# Editing a minibinder against a putative aldolase

The surface this binder covers is mostly helical, with a nonpolar strip running between glutamates and lysines. It belongs to a putative 4-hydroxy-4-methyl-2-oxoglutarate aldolase from Eubacteriales, and the 65-residue minibinder meets it with its second and third helices.

Target sequence, possibly one domain of the protein: MTDKERLEIFQQVETGCVSDAMIHFGIGAWMKGILPADPEARIYGKASTAYFDIVTPPRECLTQYELIELCEEGEVMVWNADVDTQIMGGNIYQFAMDHGINGIVIQGHTRDYGEIQKAGGAVFSLGQAIGSSPTNFRATKETVNIPVAVGGVVVRPGDYIFGDIDGVMVIPYEHVDKVLEQALLYMEWEAKIEVAIKKGLNAQEMKKVYQEIRFIDEN

Starting binder: MIDLREILSDEDYERLEKALAKQKSESEKRLLYRVFMKFALGARFLKGSPGASEGLEMVIEMAES

The predicted pose of the binder on its target:
């Protein structure tokens, strides 16, 4: 599949179907304790990673605006910035949206939830904090595009992020096509279940419908 | 956006439209369309998938319920 085709599928596929596909293959993981600022938010895209720490001279910091400029349009930013103070608010988020970023996932804290919600923003984090982080708590050129941990899951640059209010999944980039293909089979299967319920099938008949699940690797 | 005419014959496209037109409410039309679209995704992105034909039969069955 092309990147455009993958994104088209992510726009329509259910998070539960992708989760079930990942479980079927025994691959990937989902983040713990990473929650959306907007309960209706939906996030998908390739991960652009950064790790934040206290930066001392002679090393130079990258601002969050500079980090955003390193991302390509359609990516998801994935930051490990694990402190009790906020690392991002409404202004940084607006700059990301203007840059074409699909969303942000943070092992850390944010603020300005009202502004993020009004913008329809896909911001997922440990939660809110009103106090600002130190100006020397930042990423550097050496800590971008490296594996980072968020929600107890290691995210590699280029892994796919997919999530909503039910959770955020990390799909290994080498397996994304088979995960999405199997998720489409789960989508069809759930449609069969919806039809069966509408038709008034009983519990025994529903067992037969549940057995109709197909897998791409049955052969 | 999936172009239904790329995945359905003209005859089957007309069968889908007729099933949708028989529904009494917009909410029931949307439900049938949503069911069909889950199969249409498979028809577009899975190699050798019979999904569009299967989805059409599911919609017809649902519309008759």
């Amino acid at each position: 599949m092309t990147d455009k085709e993958r994104l088209e599928i992510f726009q329509q596929v259910e998070t539960g179907c992708v989760s079930d596909a990942m479980i079927h293959f025994g691959i990937g993981a989902w983040m713990k304790g990473i929650l959306p600022a907007d309960p209706e938010a939906r996030i998908y895209g390739k991960a652009s990673t950064a790790y934040f720490d206290i930066v001392t001279p002679p090393r130079e910091c990258l601002t969050q605006y500079e980090l955003i400029e390193l991302c390509e349009e359609g990516e998801v930013m994935v930051w490990n910035a694990d402190v009790d103070t906020q690392i991002m608010g409404g202004n940084i988020y607006q700059f990301a949206m203007d840059h074409g970023i699909n969303g942000i996932v943070i092992q850390g804290h944010t603020r300005d939830y009202g502004e993020i919600q009004k913008a329809g923003g896909a911001v997922f984090s440990l939660g809110q904090a009103i106090g600002s982080s130190p100006t020397n708590f930042r990423a550097t050129k050496e800590t971008v595009n490296i594996p980072v941990a968020v929600g107890g899951v290691v995210v590699r640059p280029g892994d796919y992020i997919f999530g909503d209010i039910d959770g955020v999944m990390v799909i290994p980039y080498e397996h994304v096509d088979k995960v999405l293909e199997q998720a489409l089979l789960y989508m069809e299967w759930e449609a069969k279940i919806e039809v069966a319920i509408k038709k008034g099938l009983n519990a025994q008949e529903m067992k037969k419908v549940y057995q109709e699940i197909r897998f791409i690797d049955e052969n | 956006m999936i172009d239904l005419r790329e995945i359905l014959s003209d005859e089957d496209y007309e069968r889908l439209e007729k099933a949708l037109a028989k529904q009494k409410s917009e909410s029931e039309k949307r439900l049938l369309y949503r069911v069909f679209m889950k199969f249409a995704l498979g028809a577009r992105f899975l190699k050798g998938s019979p999904g569009a034909s299967e989805g059409l039969e599911m919609v017809i069955e649902m519309a008759e319920s």

Every structure and binding verdict here comes from computation, not experiment. Each mutant is built on and compared with the baseline, the best design so far. Edited residues always belong to the binder.

## K38L+E54R

Lys38 on helix 2 forms salt bridges with target Glu14 and Glu194 and lies against Met187 and Ala191. Glu54 on helix 3 pairs with target Lys192 and Arg214 but sits near Glu188. What happens when both change?

Prediction: The modelled interaction gets weaker. Leu38 keeps only target Met187, and Arg54 finds no steady partner. The lost salt bridges are the likely cost, though neither edit is tested alone.

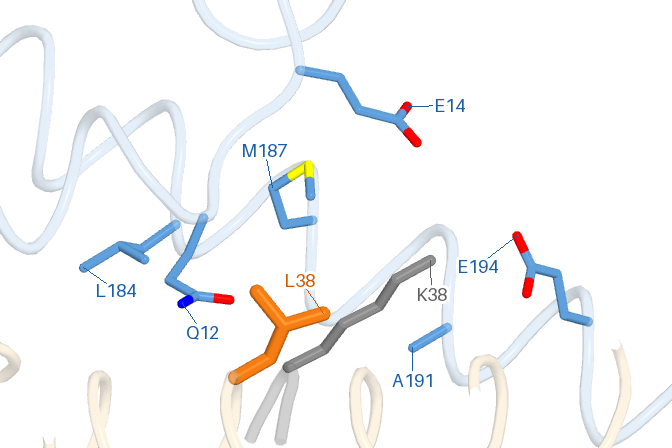
K38L, old side chain gray and new orange, with target residues including Glu14, Met187 and Glu194 in blue. These views use one predicted model apiece and draw its polar contacts as dashes; the text follows the consensus of the predictions, so the two can differ.

## K38E+G42Q

Gly42 on helix 2 just grazes target Glu188. What if it becomes glutamine while Lys38, the partner of two target glutamates, reverses charge?

Prediction: The mutant scores far below the baseline. It cannot be placed reliably on the target, plausibly because Glu38 would face acidic neighbours.

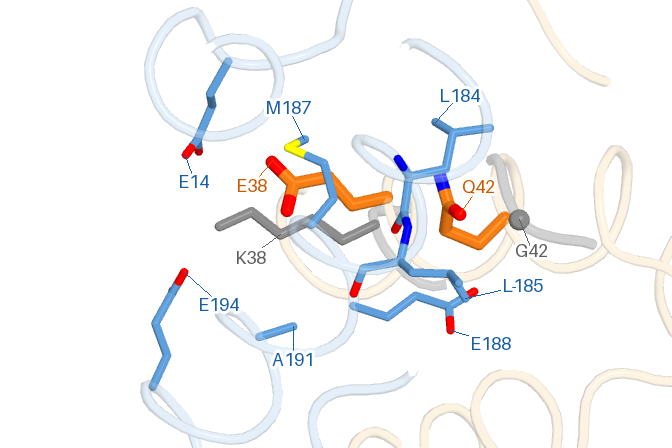
K38E+G42Q laid onto the baseline pose, near target Glu14, Glu188 and Glu194.

## F45D+P50A

Phe45 on helix 2 rests against target Glu5, Glu8 and Ile9, while Pro50 on helix 3 has no steady contact. How do aspartate and alanine fare?

Prediction: Binding is predicted to be far worse. No trustworthy pose emerges, but swapping an aromatic ring for a negative charge beside two glutamates is a likely cause.

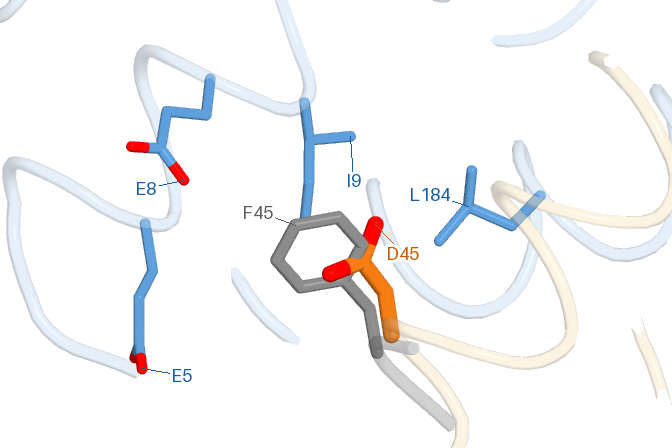
F45D with target Glu5, Glu8, Ile9 and Leu184.

## R34K

Arg34 on helix 2 forms a salt bridge with target Glu194. Can lysine stand in?

Prediction: The edit is predicted to be harmless, and the baseline stays. Lys34 only brushes target Glu194, suggesting that this bridge contributes little.

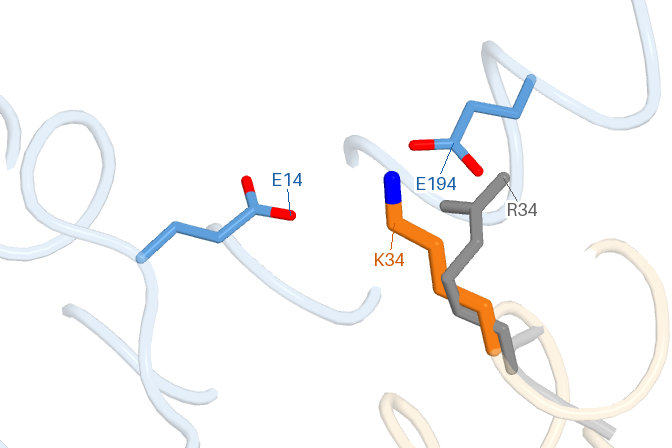
R34K with target Glu14 and Glu194.

## L46A

Leu46 on helix 2 sits against target Glu181, Leu184 and Leu185. What does shortening it do?

Prediction: This mutant scores below the baseline. Ala46 touches the same residues, and nearby binder residues gain contacts, but a methyl group probably buries less of this patch than leucine does.

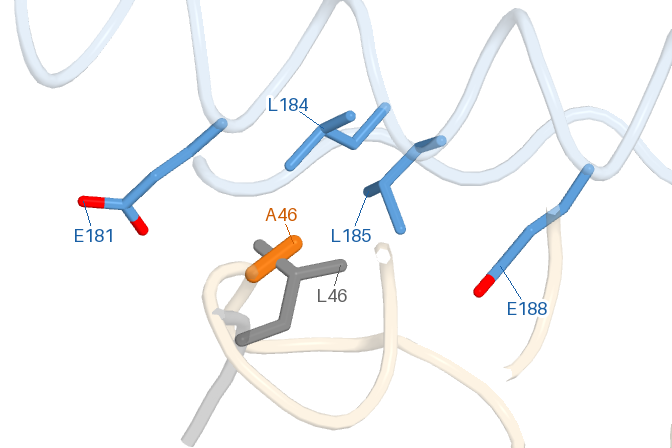
L46A with target Glu181, Leu184, Leu185 and Glu188.

## L31Q+S65L

Leu31 on helix 2 scarcely reaches target Glu194, and Ser65 at the binder's tail skims target Lys199. What if the first turns polar and the second nonpolar?

Prediction: The modelled interaction gets stronger, and both edits enter the baseline. Gln31 hydrogen-bonds to target Glu194, while Leu65 lies along target Lys198 and Lys199, whose hydrocarbon stems offer nonpolar surface. Either edit could explain the gain.

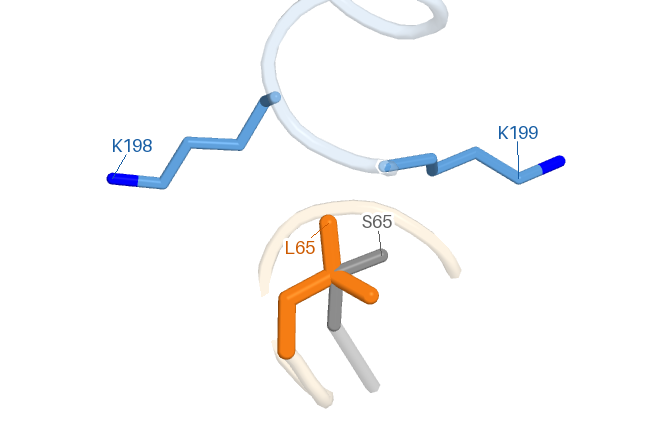
S65L with target Lys198 and Lys199.

## G48D

Gly48, in the loop between helices 2 and 3, has no steady target contact. Does aspartate change anything?

Prediction: The mutant scores level with the baseline and is not kept. Asp48 finds no lasting partner either.

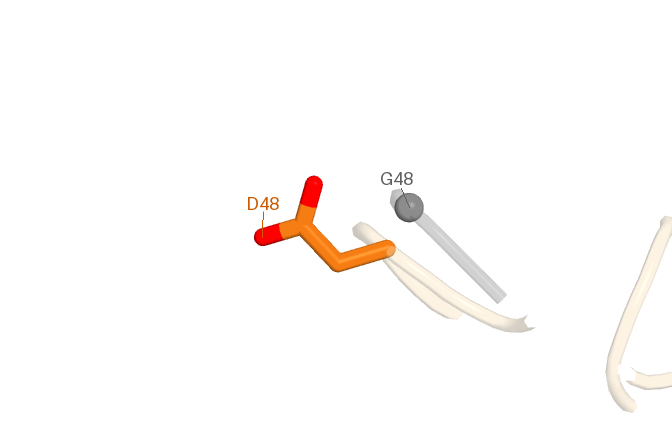
G48D, with no target residue close enough to draw.

## G42V+F45Y+G51A

Gly42 and helix 3's Gly51 both graze target Glu188, and Phe45 now rests on target Ile9 and Glu5. What comes of enlarging all three?

Prediction: The trio is predicted to bind better and becomes the baseline. Val42 settles against target Leu184 and Glu188. Tyr45 keeps the ring's contacts, adds target Leu184 and hydrogen-bonds to Glu8, while Ala51 stays marginal. Binder Arg44 and Glu54 lose salt bridges, so fuller packing and the hydrogen bond may outweigh these, but no single edit can take the credit.

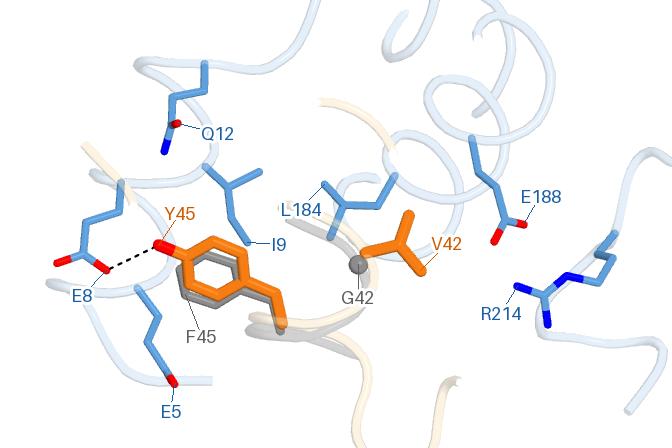
G42V+F45Y with target residues including Glu8, Ile9, Leu184 and Glu188.

## F39M

Phe39 on helix 2 covers target Glu188, Ala191 and Lys192. How does flexible methionine compare?

Prediction: The edit is predicted to be harmful. Met39 misses target Lys192, and binder Tyr45 loses target Leu184. The broad, rigid ring probably fills this site better.

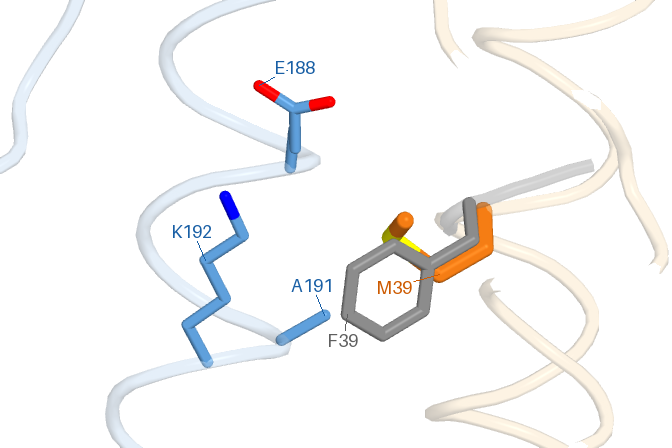
F39M with target Glu188, Ala191 and Lys192.

## V35A+E61R

Val35 on helix 2 leans on target Glu194, and Glu61 on helix 3 pairs with target Lys199. What if one shrinks and the other reverses charge?

Prediction: The pair scores below the baseline. The binder shifts, bringing Ala35 to target Ala191 and Arg61 to target Glu212. Binder Arg34 and Lys38 lose their salt bridges, which the new contacts apparently fail to repay.

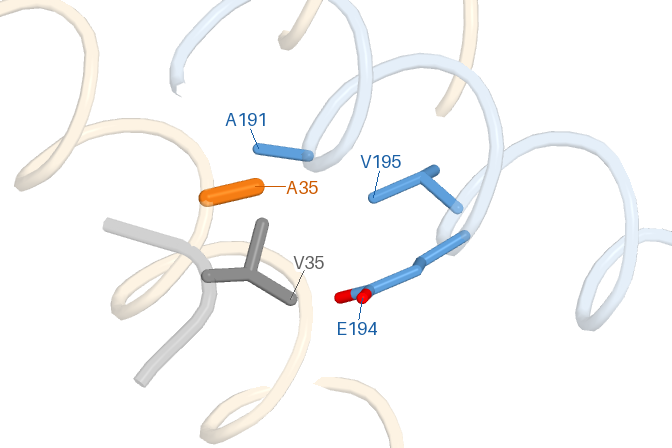
V35A with target Ala191, Glu194 and Val195.

## Q31R+L41E

In this baseline, Gln31 lightly touches target Lys198, and Leu41 on helix 2 sits against target Gln12 and Leu184. How do charges fare at both positions?

Prediction: The modelled interaction gets much weaker. Arg31 pairs with target Glu194 but approaches the positive Lys198. Glu41 leaves target Leu184, and binder Lys38 loses target Glu14. Putting a charge on a nonpolar contact may be the larger problem, though the edits are not separated.

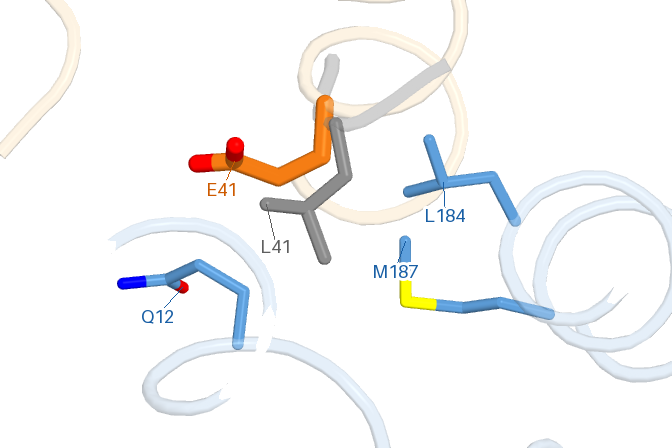
L41E with target Gln12, Leu184 and Met187.

## R34N

Arg34 still pairs with target Glu194. What about short, neutral asparagine?

Prediction: Modelled binding is essentially unchanged, so the baseline stays. Asn34 has no steady contact, again suggesting that the bridge is dispensable.

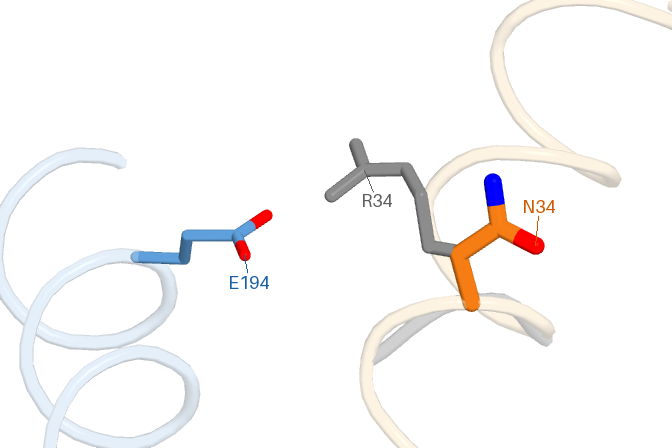
R34N with target Glu194.

## K38Q+V42K

Lys38 bridges target Glu14 and Glu194, while Val42 touches target Leu184 and Glu188. Can the positive charge move one helical turn along?

Prediction: This mutant is predicted to bind far worse. Gln38 keeps its packing and hydrogen-bonds to the backbone of target Ala191, but loses the salt bridges. Lys42 pairs with target Glu188 and leaves Leu184. Where the charge sits appears to matter, although losing valine may also hurt.

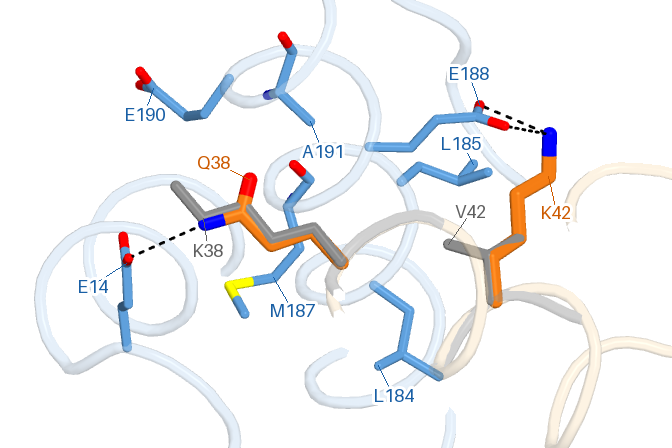
K38Q+V42K with target residues including Glu14, Leu184, Glu188 and Ala191.

## G48D

Gly48 still lacks a steady contact, but the baseline has since acquired G42V+F45Y+G51A. What does aspartate do here?

Prediction: The edit is predicted to be helpful and joins the baseline. Asp48 forms a salt bridge with target Arg214 despite lying near Glu188, and binder Val42 gains target Leu185. The intervening edits may have positioned the loop for this pairing.

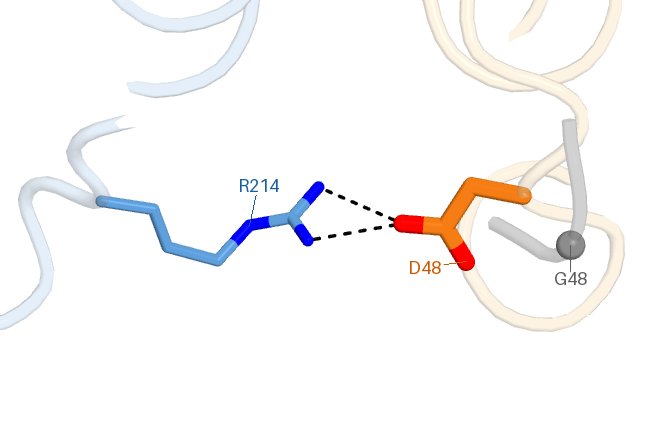
G48D with target Arg214.

## F39M

Phe39 continues to span target Glu188, Ala191 and Lys192. How does methionine fare with binder Asp48 present?

Prediction: Once more, the mutant scores below the baseline. Met39 falls short of target Lys192, while binder Val42 and Tyr45 each lose a target leucine. The ring seems to support its neighbours' packing too.

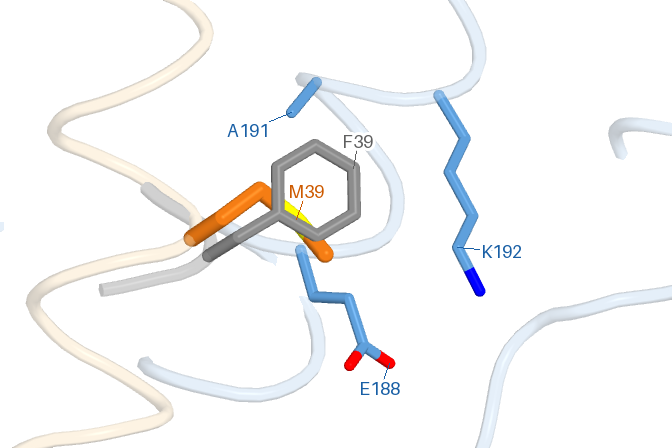
F39M beside target Glu188, Ala191 and Lys192.

## M37N+F39M+R44K

On helix 2, Met37 skims target Gln12, Arg44 grazes target Glu5, and Phe39 covers the patch around target Ala191. What do these three edits do together?

Prediction: The modelled interaction weakens. Asn37 has no steady partner, Lys44 only brushes target Glu8, and Met39 again misses target Lys192. Given its effect alone, F39M could account for the result.

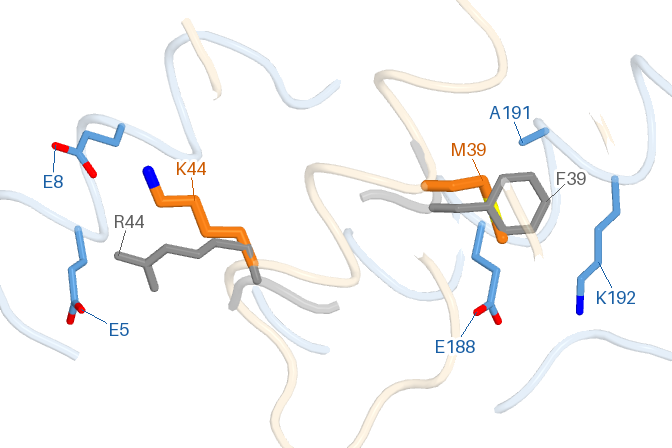
F39M+R44K with target Glu5, Glu8, Glu188, Ala191 and Lys192.

## K38L+R44K+E54K

Lys38 now pairs with target Glu14 and lies against Met187 and Ala191. Arg44 grazes target Glu5, and Glu54 sits near the like-charged target Glu188. How does this rearrangement of charges fare?

Prediction: It scores far below the baseline. Lys44 gains a salt bridge with target Glu8, but Leu38 keeps only target Met187, Lys54 has no steady contact, and nearby packing thins. Losing Lys38 is a plausible cause, though the reversal at position 54 may contribute.

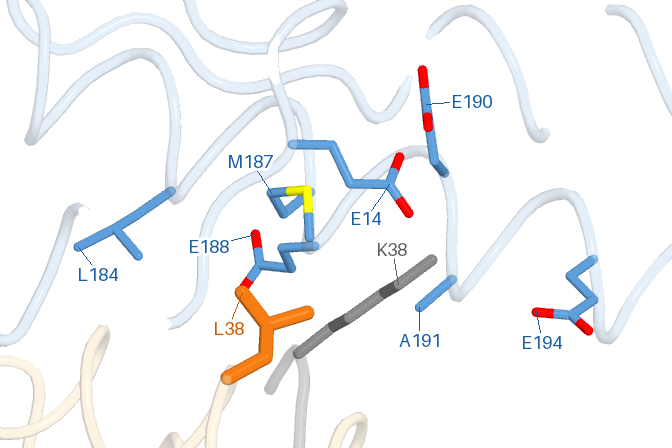
K38L with target residues including Glu14, Met187, Ala191 and Glu194.

## L31Q+G42V+F45Y+G48D+G51A+S65L

The best design carries these six edits. It is predicted to bind far better than the starting binder, and its interface is modelled with confidence.

Final binder: MIDLREILSDEDYERLEKALAKQKSESEKRQLYRVFMKFALVARYLKDSPAASEGLEMVIEMAEL

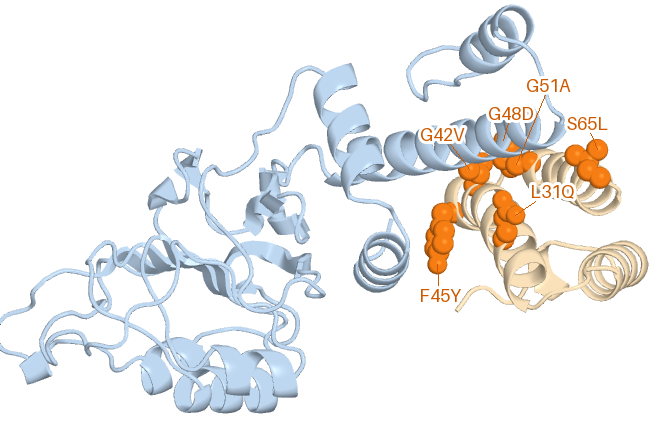
The final complex, target pale blue and binder pale orange, with side chains that differ from the start as orange spheres.

## What this target wants from a binder

The predictions favor a well-filled, largely nonpolar face on helix 2: an aromatic Phe39 over target Ala191 and Lys192, and Leu41, Val42 and Leu46 around target Leu184 and Leu185. Binder Tyr45 offers a ring to target Ile9 and a hydrogen bond to Glu8. At the edges, the favored design has polar Gln31 by target Glu194 and nonpolar Leu65 along the target's lysines.

Charges are favored in particular places: Lys38 by target Glu14, Glu61 by target Lys199 and, given suitable neighbours, Asp48 by target Arg214. Every mutant lacking Lys38 is predicted to bind worse, although each carries other edits. Binder position 34, by contrast, tolerates lysine or asparagine.

The predictions argue against methionine at binder position 39 and alanine at 46. With less certainty, since the edits come in combination, they also discourage acids at 38, 41 or 45, long polar side chains at 42, alanine at 35, and positive charges at 54 or 61.